# Fitting a nanobody to a helix-turn-helix regulator

The surface this nanobody covers is mostly helical, with a greasy patch flanked by lysines, a pair of acidic side chains and a neighbouring aromatic region. It belongs to a helix-turn-helix transcriptional regulator from Thalassomonas, and the sequence shown may be just one domain of that protein. All structures and binding effects here come from computation, not from measurement.

Target sequence: MDGRMLLNSKNLKKLRKIKGLSQEKLAQECKDHRIQLSIASIKRAETGKQVLYRTAAALASYYQVSIDEICSQPG

Starting nanobody: QVQLVESGGGSAQPGGSLRLSCAVSGSIDLILSMGWFRQAPGKQRELVARIRVLIDRENYADSVKGRFTISRDNGWNTVYLQSNSLKPEDSAVYYCNVRMLGGRPLETFDYWGQGTQVTVSS

Predicted complex (target, then binder):
Amino acid sequence: MDGRMLLNSKNLKKLRKIKGLSQEKLAQECKDHRIQLSIASIKRAETGKQVLYRTAAALASYYQVSIDEICSQPG
Amino acid sequence: QVQLVESGGGSAQPGGSLRLSCAVSGSIDLILSMGWFRQAPGKQRELVARIRVLIDRENYADSVKGRFTISRDNGWNTVYLQSNSLKPEDSAVYYCNVRMLGGRPLETFDYWGQGTQVTVSS
């Protein structure tokens, strides 16, 4: 089973809202930039549910931050 | 437009202190990091200290650990560098840097101040 982690939902929502994006539009922009990130994964991340490690990496890549800046326990 | 204004530079004796300030003005999106770099003549610009804003975590160059302290105001409009136990080796132009999240995908912006001279006499 792939690794899973909890992300900081407040930080994720803040990052998305600053870009002026809905969850749907974020998913579409990731698709357009070849970042594998589904709306289901975005919803899980922003509601405090565990997500796959690759989902965390995709969000970090899109927002140009490190994973520790968006995890629930920032090291 | 975002502008950075450094202040607090100047001359000091070895062992002395200076407090640098950087005021951020203009249209401000989300700040990802705020910090200080420095450049001495003939050398590359190097990181001195920064704060990663989302986690409020400081990073320091090894050469300044224990002597310099980076801090900020509650609104993240000003970042400070308290520079204690100054050495002649700390003499350089100090540049404020702010990295901001842009509105477009994968977009960040780096903003730089014009620099403020710090000179520590030998």

Residues are numbered sequentially along each chain, not by an antibody scheme. At the start, the binder's CDR1 meets the target's Lys14, Leu15, Ile18 and Val65. CDR2 faces Asp68, Glu69 and the target's C-terminal tail, while CDR3 runs from Leu15 and Lys19 across to His33, Tyr62 and Gln64. Each round alters the running best and is compared with it.

## Round 1

What's the verdict on p.Leu30Glu? Neutral: predicted binding is about the same.

The binder's Leu30, in CDR1, lies against the target's Lys14, Leu15 and Ile18. Glutamate keeps only the Ile18 contact and forms no salt bridge with the lysine. The leucine's wider hydrophobic contact therefore seems dispensable. The starting design remains the running best.

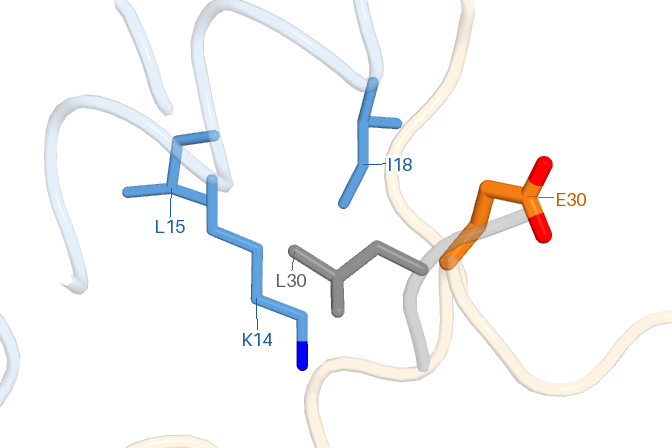
Close-up of p.Leu30Glu, with the old side chain in gray, the new one in orange and the target's Lys14, Leu15 and Ile18 in blue. Only one of the repeated predictions is pictured each time, with dashes for its possible hydrogen bonds; the text follows the consensus of the predictions, so the two can differ.

## Round 2

Is complex formation favoured or disfavoured by p.Leu32His/p.Arg52Gly? Strongly disfavoured, according to the prediction.

The binder's Leu32, in CDR1, rests on the target's Val65. Its Arg52, in CDR2, forms a salt bridge with the target's Asp68 and leans on Glu69. The variant cannot be placed reliably on the target, so its contacts are unknown. Losing either the hydrophobic contact or the charge pair could be responsible, and neither substitution is kept.

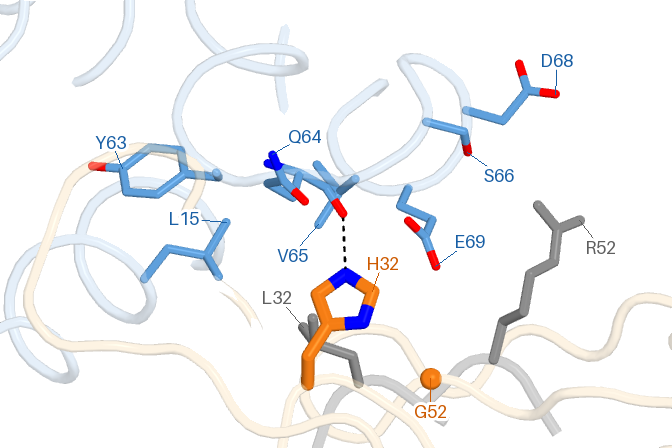
The p.Leu32His/p.Arg52Gly sites, with target residues including Val65, Asp68 and Glu69.

## Round 3

Were the binder to carry p.Arg57Lys, how would it fare against the target? It is predicted to be on par with the running best.

Arg57, in CDR2, hydrogen-bonds to the backbone of the target's Pro74 and Gly75. Lysine keeps the charge but only grazes these residues. Bonds to a chain end, which is often mobile, may be worth little. Arg57 stays.

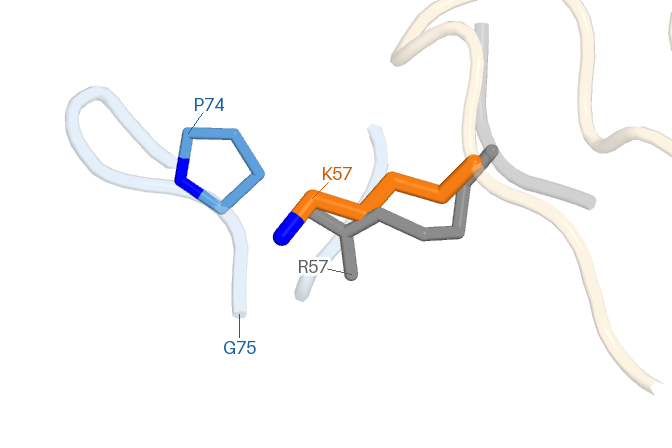
The p.Arg57Lys substitution beside the target's Pro74 and Gly75.

## Round 4

Will the target be bound less tightly after p.Ile55Asn/p.Gly103Arg? No, the prediction is for tighter binding.

In CDR2, Ile55 lies against the target's Asp68, Glu69 and Pro74. Asparagine still touches Glu69 and hydrogen-bonds to both the side chain and backbone of Asp68, a plausible advantage on an acidic surface. In CDR3, Gly103 only brushes the target's Lys19, and arginine makes similarly light contact with Ile18 and Lys19.

Nearby, the binder's Arg57 gives up its bond to the target's Gly75 and takes over the Asp68 salt bridge from Arg52. The backbone of the binder's Leu54 gains a hydrogen bond to the target's Asn11. Although the visible gains cluster in CDR2, the credit belongs to the pair, and both enter the running best.

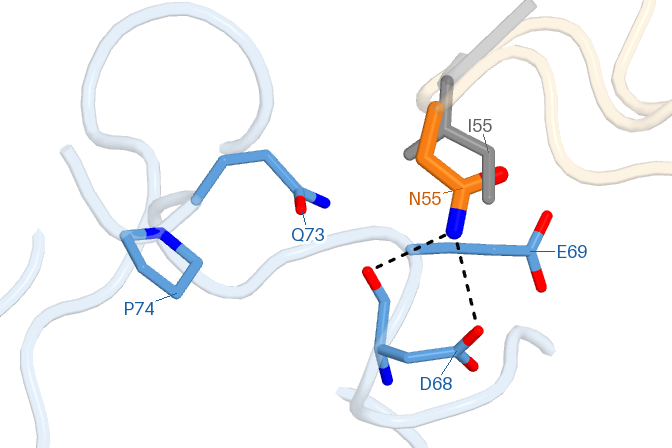
The p.Ile55Asn substitution with the target's Asp68, Glu69, Gln73 and Pro74.

## Round 5

What's the verdict on p.Leu32Gln/p.Arg103Tyr? Unfavourable, with much weaker predicted binding.

Gln32 trades the leucine's contact with the target's Val65 for a hydrogen bond to Glu69, and Tyr103 settles against the target's Lys19. The binder's Leu106 gains contacts with the target's Tyr62 and Gln64. However, binder Leu30 loses target Leu15, Leu101 loses Lys19, and Leu54 loses its bond to Asn11. The new contacts apparently cannot repay this disruption, whichever substitution causes it. Both are dropped.

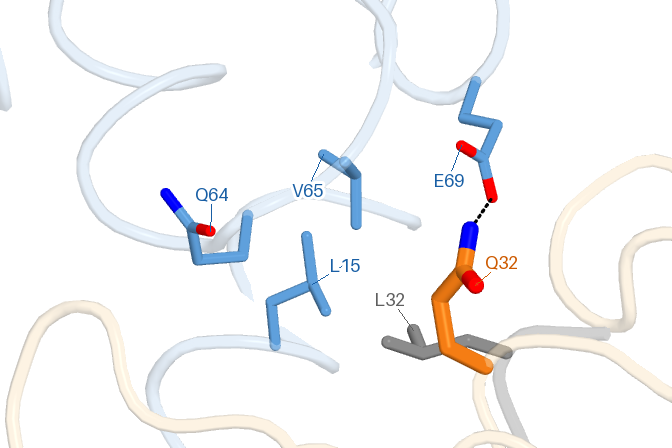
The p.Leu32Gln substitution among the target's Leu15, Gln64, Val65 and Glu69.

## Round 6

Is complex formation favoured or disfavoured by p.Arg104Gly? Favoured, in the model.

This CDR3 residue hydrogen-bonds to the target's Lys19 through its own backbone, and glycine keeps that bond, so the contacts do not explain the gain. Glycine may let the loop turn more easily, or removing a positive charge near the lysine may help. Gly104 joins the running best.

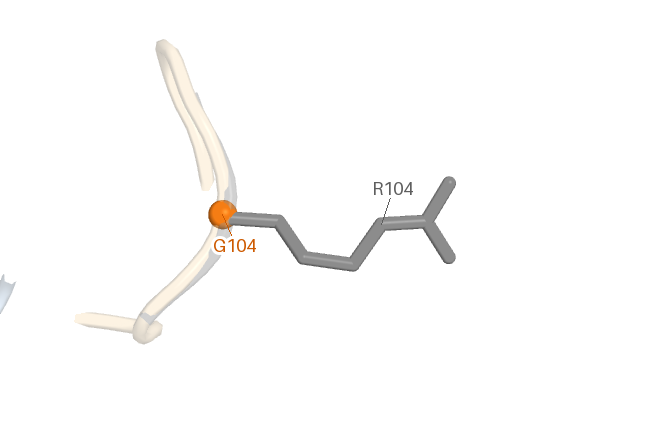
The p.Arg104Gly site, with no target residue close enough to be drawn.

## Round 7

Were the binder to carry p.Asn55Arg/p.Leu101Val, how would it fare? Predictions put it behind the running best.

Arg55 reaches the backbone of the target's Asp68, Cys71 and Ser72, but lacks asparagine's hydrogen bond to the Asp68 side chain. In CDR3, Leu101 covers the target's Leu15, Ile18 and Lys19, whereas the shorter valine reaches only Leu15. The binder's Leu106 gains a backbone bond to the target's Tyr62, but Arg52 loses target Glu69 and Leu54 loses Leu15. Thinner coverage of the hydrophobic patch is a plausible cause, though not an isolated one. The pair is discarded.

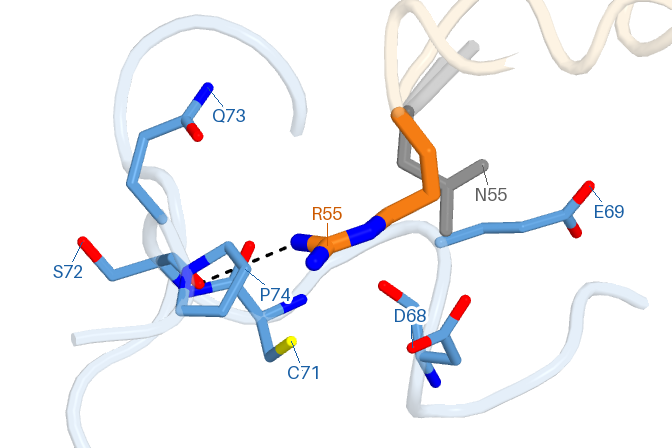
The p.Asn55Arg substitution along the target's Asp68, Glu69, Cys71, Ser72 and Pro74.

## Round 8

Will the target be bound less tightly after p.Leu106Asp/p.Glu107Tyr? Yes, far less tightly, by prediction.

Leu106, in CDR3, sits against the target's His33 and Tyr62. Aspartate leaves these rings and instead bonds to Lys19 through its backbone, while the neighbouring binder residue Pro105 also loses His33. Position 107 makes only glancing contact as either glutamate or tyrosine. The binder's Thr108 gains a hydrogen bond to the target's Gln64, but this probably cannot replace nonpolar contact with the aromatic region. Neither change is retained.

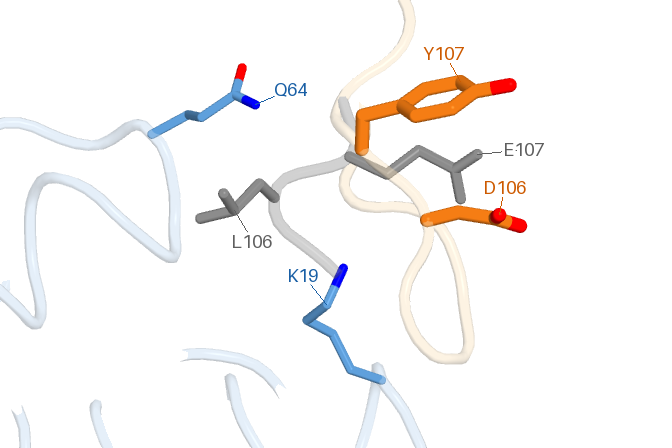
The p.Leu106Asp/p.Glu107Tyr sites near the target's Lys19 and Gln64, with the old binder laid onto the new pose.

## Round 9

What's the verdict on p.Leu30Ser/p.Met100Thr? Favourable: predicted binding improves.

Leu30 at this stage touches the target's Lys14 and Ile18, while serine merely skims Ile18. Position 100, in CDR3, has no lasting target contact before or after. The one gain is that the binder's Leu101 now also reaches the target's Tyr63. The smaller side chains may let the loops settle differently, but their separate effects are unknown. Both become part of the running best.

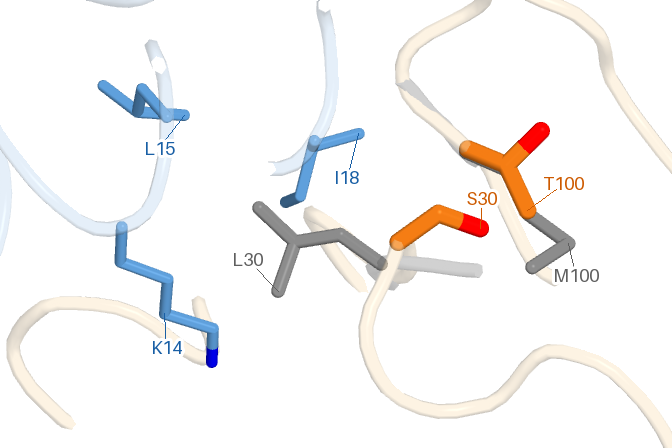
The p.Leu30Ser/p.Met100Thr sites with the target's Lys14, Leu15 and Ile18.

## Round 10

Is complex formation favoured or disfavoured by p.Leu32Arg? It is predicted to be heavily disfavoured.

Arginine gives up the leucine's contact with the target's Val65 and brings a positive charge close to Lys14. This lone substitution shows that position 32 matters in its own right. Repulsion may contribute, but the earlier histidine and glutamine variants also fared badly, which suggests that losing the leucine's hydrophobic fit is the shared problem. Leu32 stays.

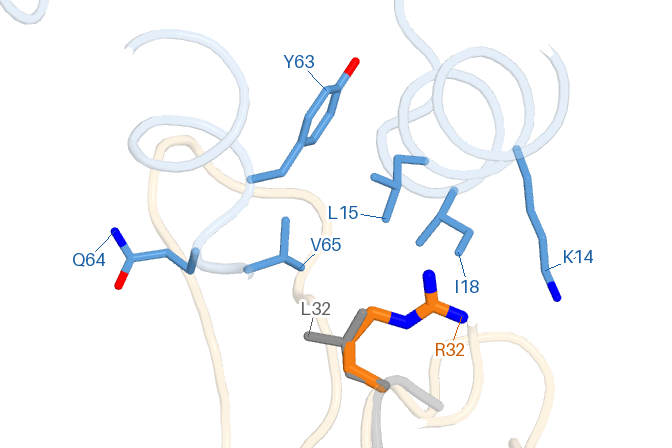
The p.Leu32Arg substitution, with target residues including Lys14, Leu15 and Val65.

## Round 11

Were the binder to carry p.Leu54Pro/p.Leu106Gln, how would it fare? It is expected to do far worse than the running best.

Leu54, in CDR2, nestles against the target's Asn11, Leu15 and Glu69, and its backbone bonds to Asn11. Leu106 meets the target's His33 and Tyr62. No trustworthy binding arrangement emerges for the variant. Proline restricts the backbone and cannot donate a hydrogen bond, while glutamine puts a polar group at a nonpolar contact. Either could do the damage, and both leucines are kept.

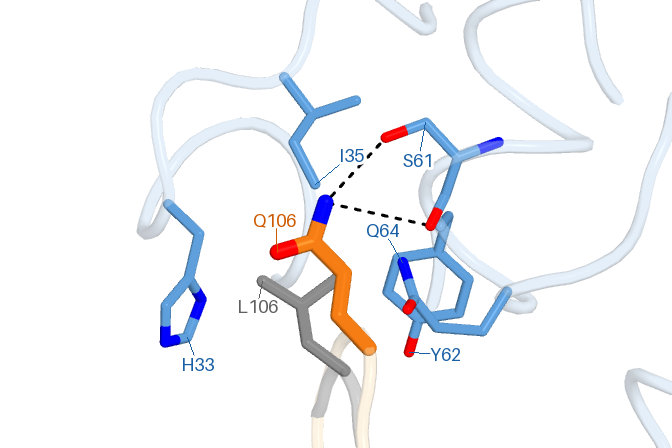
The p.Leu106Gln substitution near the target's His33, Ile35, Ser61, Tyr62 and Gln64.

## Round 12

Will the target be bound less tightly after p.Asn55Ile/p.Arg103Gly? Yes, computed binding is weaker.

This reverses round 4. Isoleucine still touches the target's Glu69 but cannot make asparagine's hydrogen bonds to Asp68, and the Asp68 salt bridge passes from the binder's Arg57 back to Arg52. Arg103 by now bonds to the backbone of the target's Ile18, a link that glycine loses. The result supports Asn55 and Arg103 as a pair, again without separating them, and both remain.

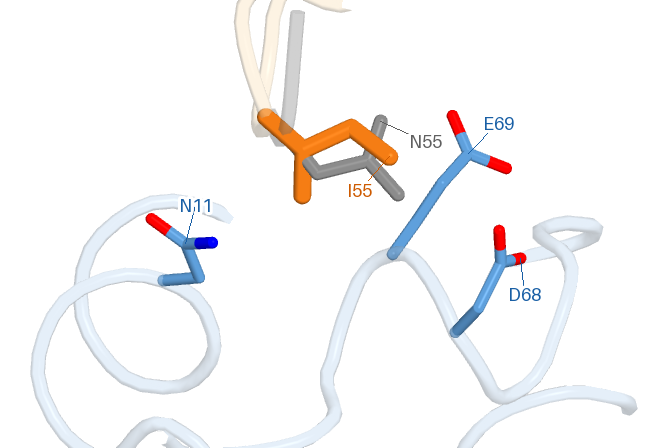
The p.Asn55Ile substitution with the target's Asn11, Asp68 and Glu69.

## Round 13

What's the verdict on p.Leu32Gly/p.Asn55Leu? Very unfavourable, with much weaker modelled binding.

Glycine removes the side chain that meets the target's Val65, and leucine removes the amide that bonds to Asp68. The model finds no dependable placement for this binder. The outcome fits the sensitivity of position 32, though position 55 may share the blame. The running best is unchanged.

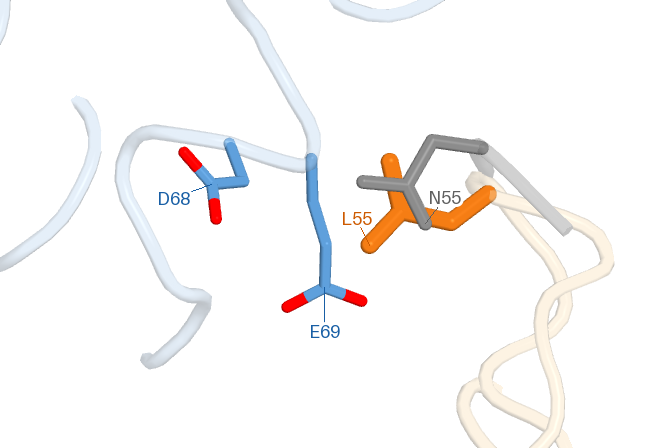
The p.Asn55Leu substitution beside the target's Asp68 and Glu69.

## Round 14

Is complex formation favoured or disfavoured by p.Leu54Asn? Strongly disfavoured, the prediction says.

Asparagine is close to leucine in size and still touches the target's Asn11 and Glu69. It loses the contact with Leu15 and the backbone hydrogen bond to Asn11. Despite its polar neighbours, this site seems to need a hydrophobic side chain reaching the target's Leu15. Leu54 is retained.

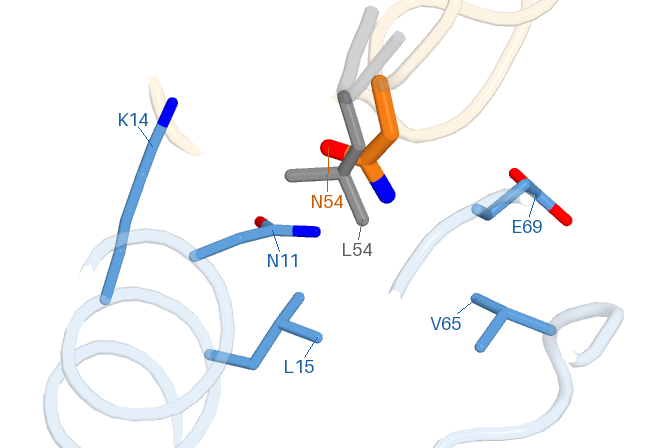
The p.Leu54Asn substitution among the target's Asn11, Lys14, Leu15, Val65 and Glu69.

## Round 15

Were the binder to carry p.Leu54Ala/p.Leu101Thr, how would it fare? Its predicted binding falls far below that of the running best.

Ala54 leaves the target's Leu15 and Glu69, touches Asn11 and Ile70, and redirects its backbone bond to Asn8. Thr101 keeps the target's Leu15 and Ile18 and hydrogen-bonds to Lys19, but loses Tyr63. The binder's Asn55 gives up the Asp68 side chain and Glu69 while gaining a bond to the target's Cys71 backbone. Smaller side chains seem to let the interface slip, and new contacts from binder Leu32 to target Leu15 and from Pro105 to Tyr62 do not rescue it. Both substitutions are dropped.

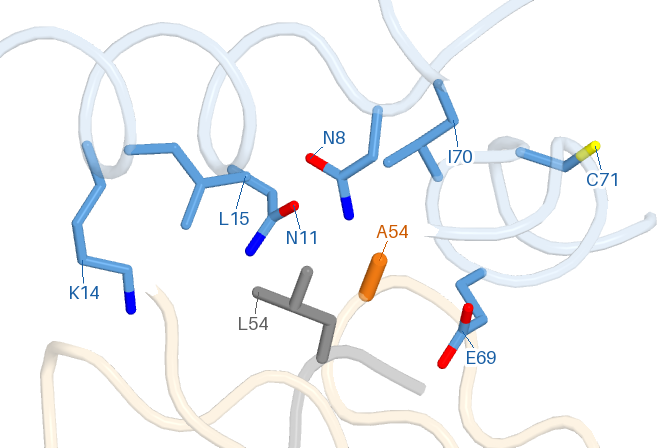
The p.Leu54Ala substitution, with target residues including Asn8, Asn11, Leu15, Glu69 and Ile70.

## Round 16

Will the target be bound less tightly after p.Arg52Gly/p.Gly104Leu? Yes, the model expects a looser hold.

Arg52 no longer forms the salt bridge but still leans on the target's Glu69, a contact that glycine loses. Leu104 keeps the backbone bond to the target's Lys19. If position 104 contributes to the decline, a preference for glycine's flexibility would fit both this round and round 6, but the Arg52 change could account for it too. Neither is carried forward.

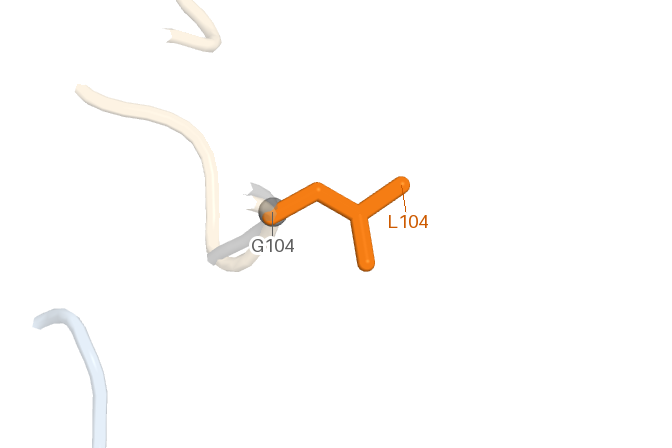
The p.Gly104Leu site, where no target residue lies near enough to be drawn.

## Round 17

What's the verdict on p.Gly102Val? Unfavourable, with weaker computed binding.

Valine preserves this CDR3 position's backbone bond to the target's Lys19. The binder's Ser30 even gains contact with the target's Ile18, and Arg103 with Lys19, so the contacts do not account for the loss. A branched side chain may strain a turn that glycine adopts easily. Gly102 stays.

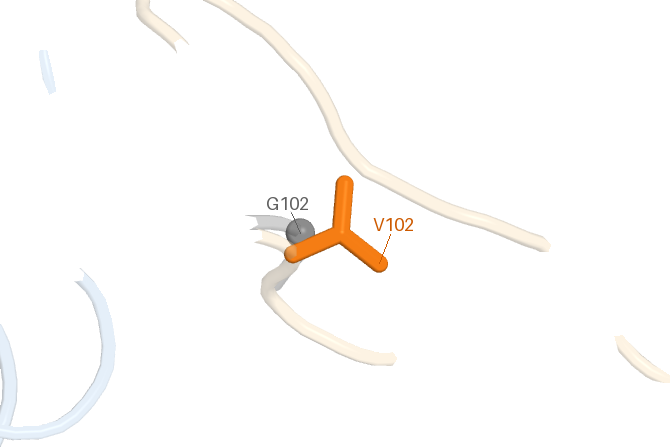
The p.Gly102Val site, with no target residue close enough to appear.

## Round 18

Is complex formation favoured or disfavoured by p.Leu54Phe? Disfavoured, in the prediction.

Phenylalanine keeps the contacts with the target's Asn11, Leu15 and Glu69 and adds Lys14, but the backbone bond to Asn11 disappears. It costs less than asparagine did, suggesting that hydrophobicity helps while the bulky ring fits less well than leucine. Leu54 is kept.

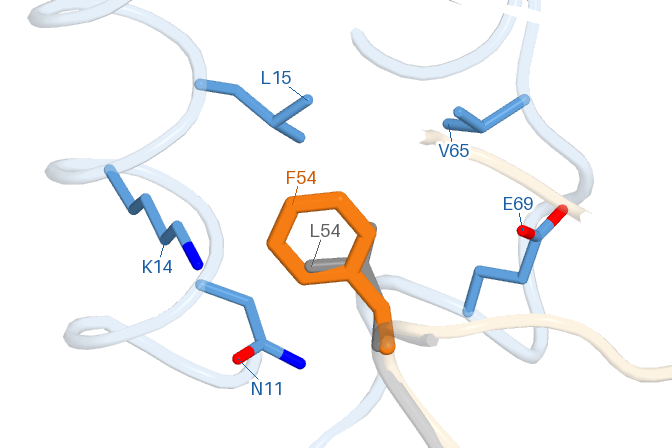
The p.Leu54Phe substitution among the target's Asn11, Lys14, Leu15, Val65 and Glu69.

## The resulting design

The best design overall comes from round 9 and carries p.Leu30Ser/p.Ile55Asn/p.Met100Thr/p.Gly103Arg/p.Arg104Gly. It is predicted to bind far better than the starting nanobody, and its interface is modelled with confidence.

Final nanobody: QVQLVESGGGSAQPGGSLRLSCAVSGSIDSILSMGWFRQAPGKQRELVARIRVLNDRENYADSVKGRFTISRDNGWNTVYLQSNSLKPEDSAVYYCNVRTLGRGPLETFDYWGQGTQVTVSS

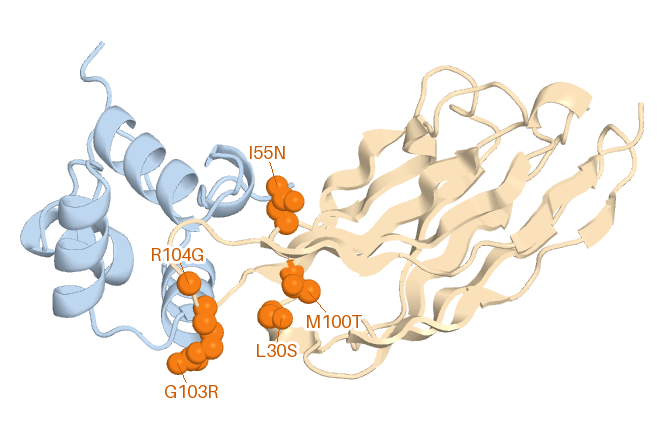
The whole final complex, with the target in pale blue, the binder in pale orange and the side chains that differ from the start as orange spheres.

## What this target wants from a binder

The predictions favour well-fitted leucines on the target's nonpolar surfaces. The clearest cases are the binder's Leu32 on target Val65 and Leu54 on target Leu15. Binder Leu101, over the target's Leu15, Ile18, Lys19 and Tyr63, and binder Leu106, against His33 and Tyr62, also appear important, though they were changed only in pairs.

At the target's acidic Asp68 and Glu69, the favoured design offers a short hydrogen-bonding side chain, Asn55, with a salt bridge from Arg57 and support from Arg52. Around the target's Lys19, it offers backbone hydrogen bonds from glycines at 102 and 104, while Arg103 between them reaches the Ile18 backbone. Binder position 30 tolerates polar side chains.

The predictions argue against charge or polarity at binder position 32, a polar or aromatic replacement at 54, smaller or polar side chains at 101 and 106, and bulk in place of the CDR3 glycines. Extra contacts alone are a poor guide, since several variants gain them and still lose predicted affinity.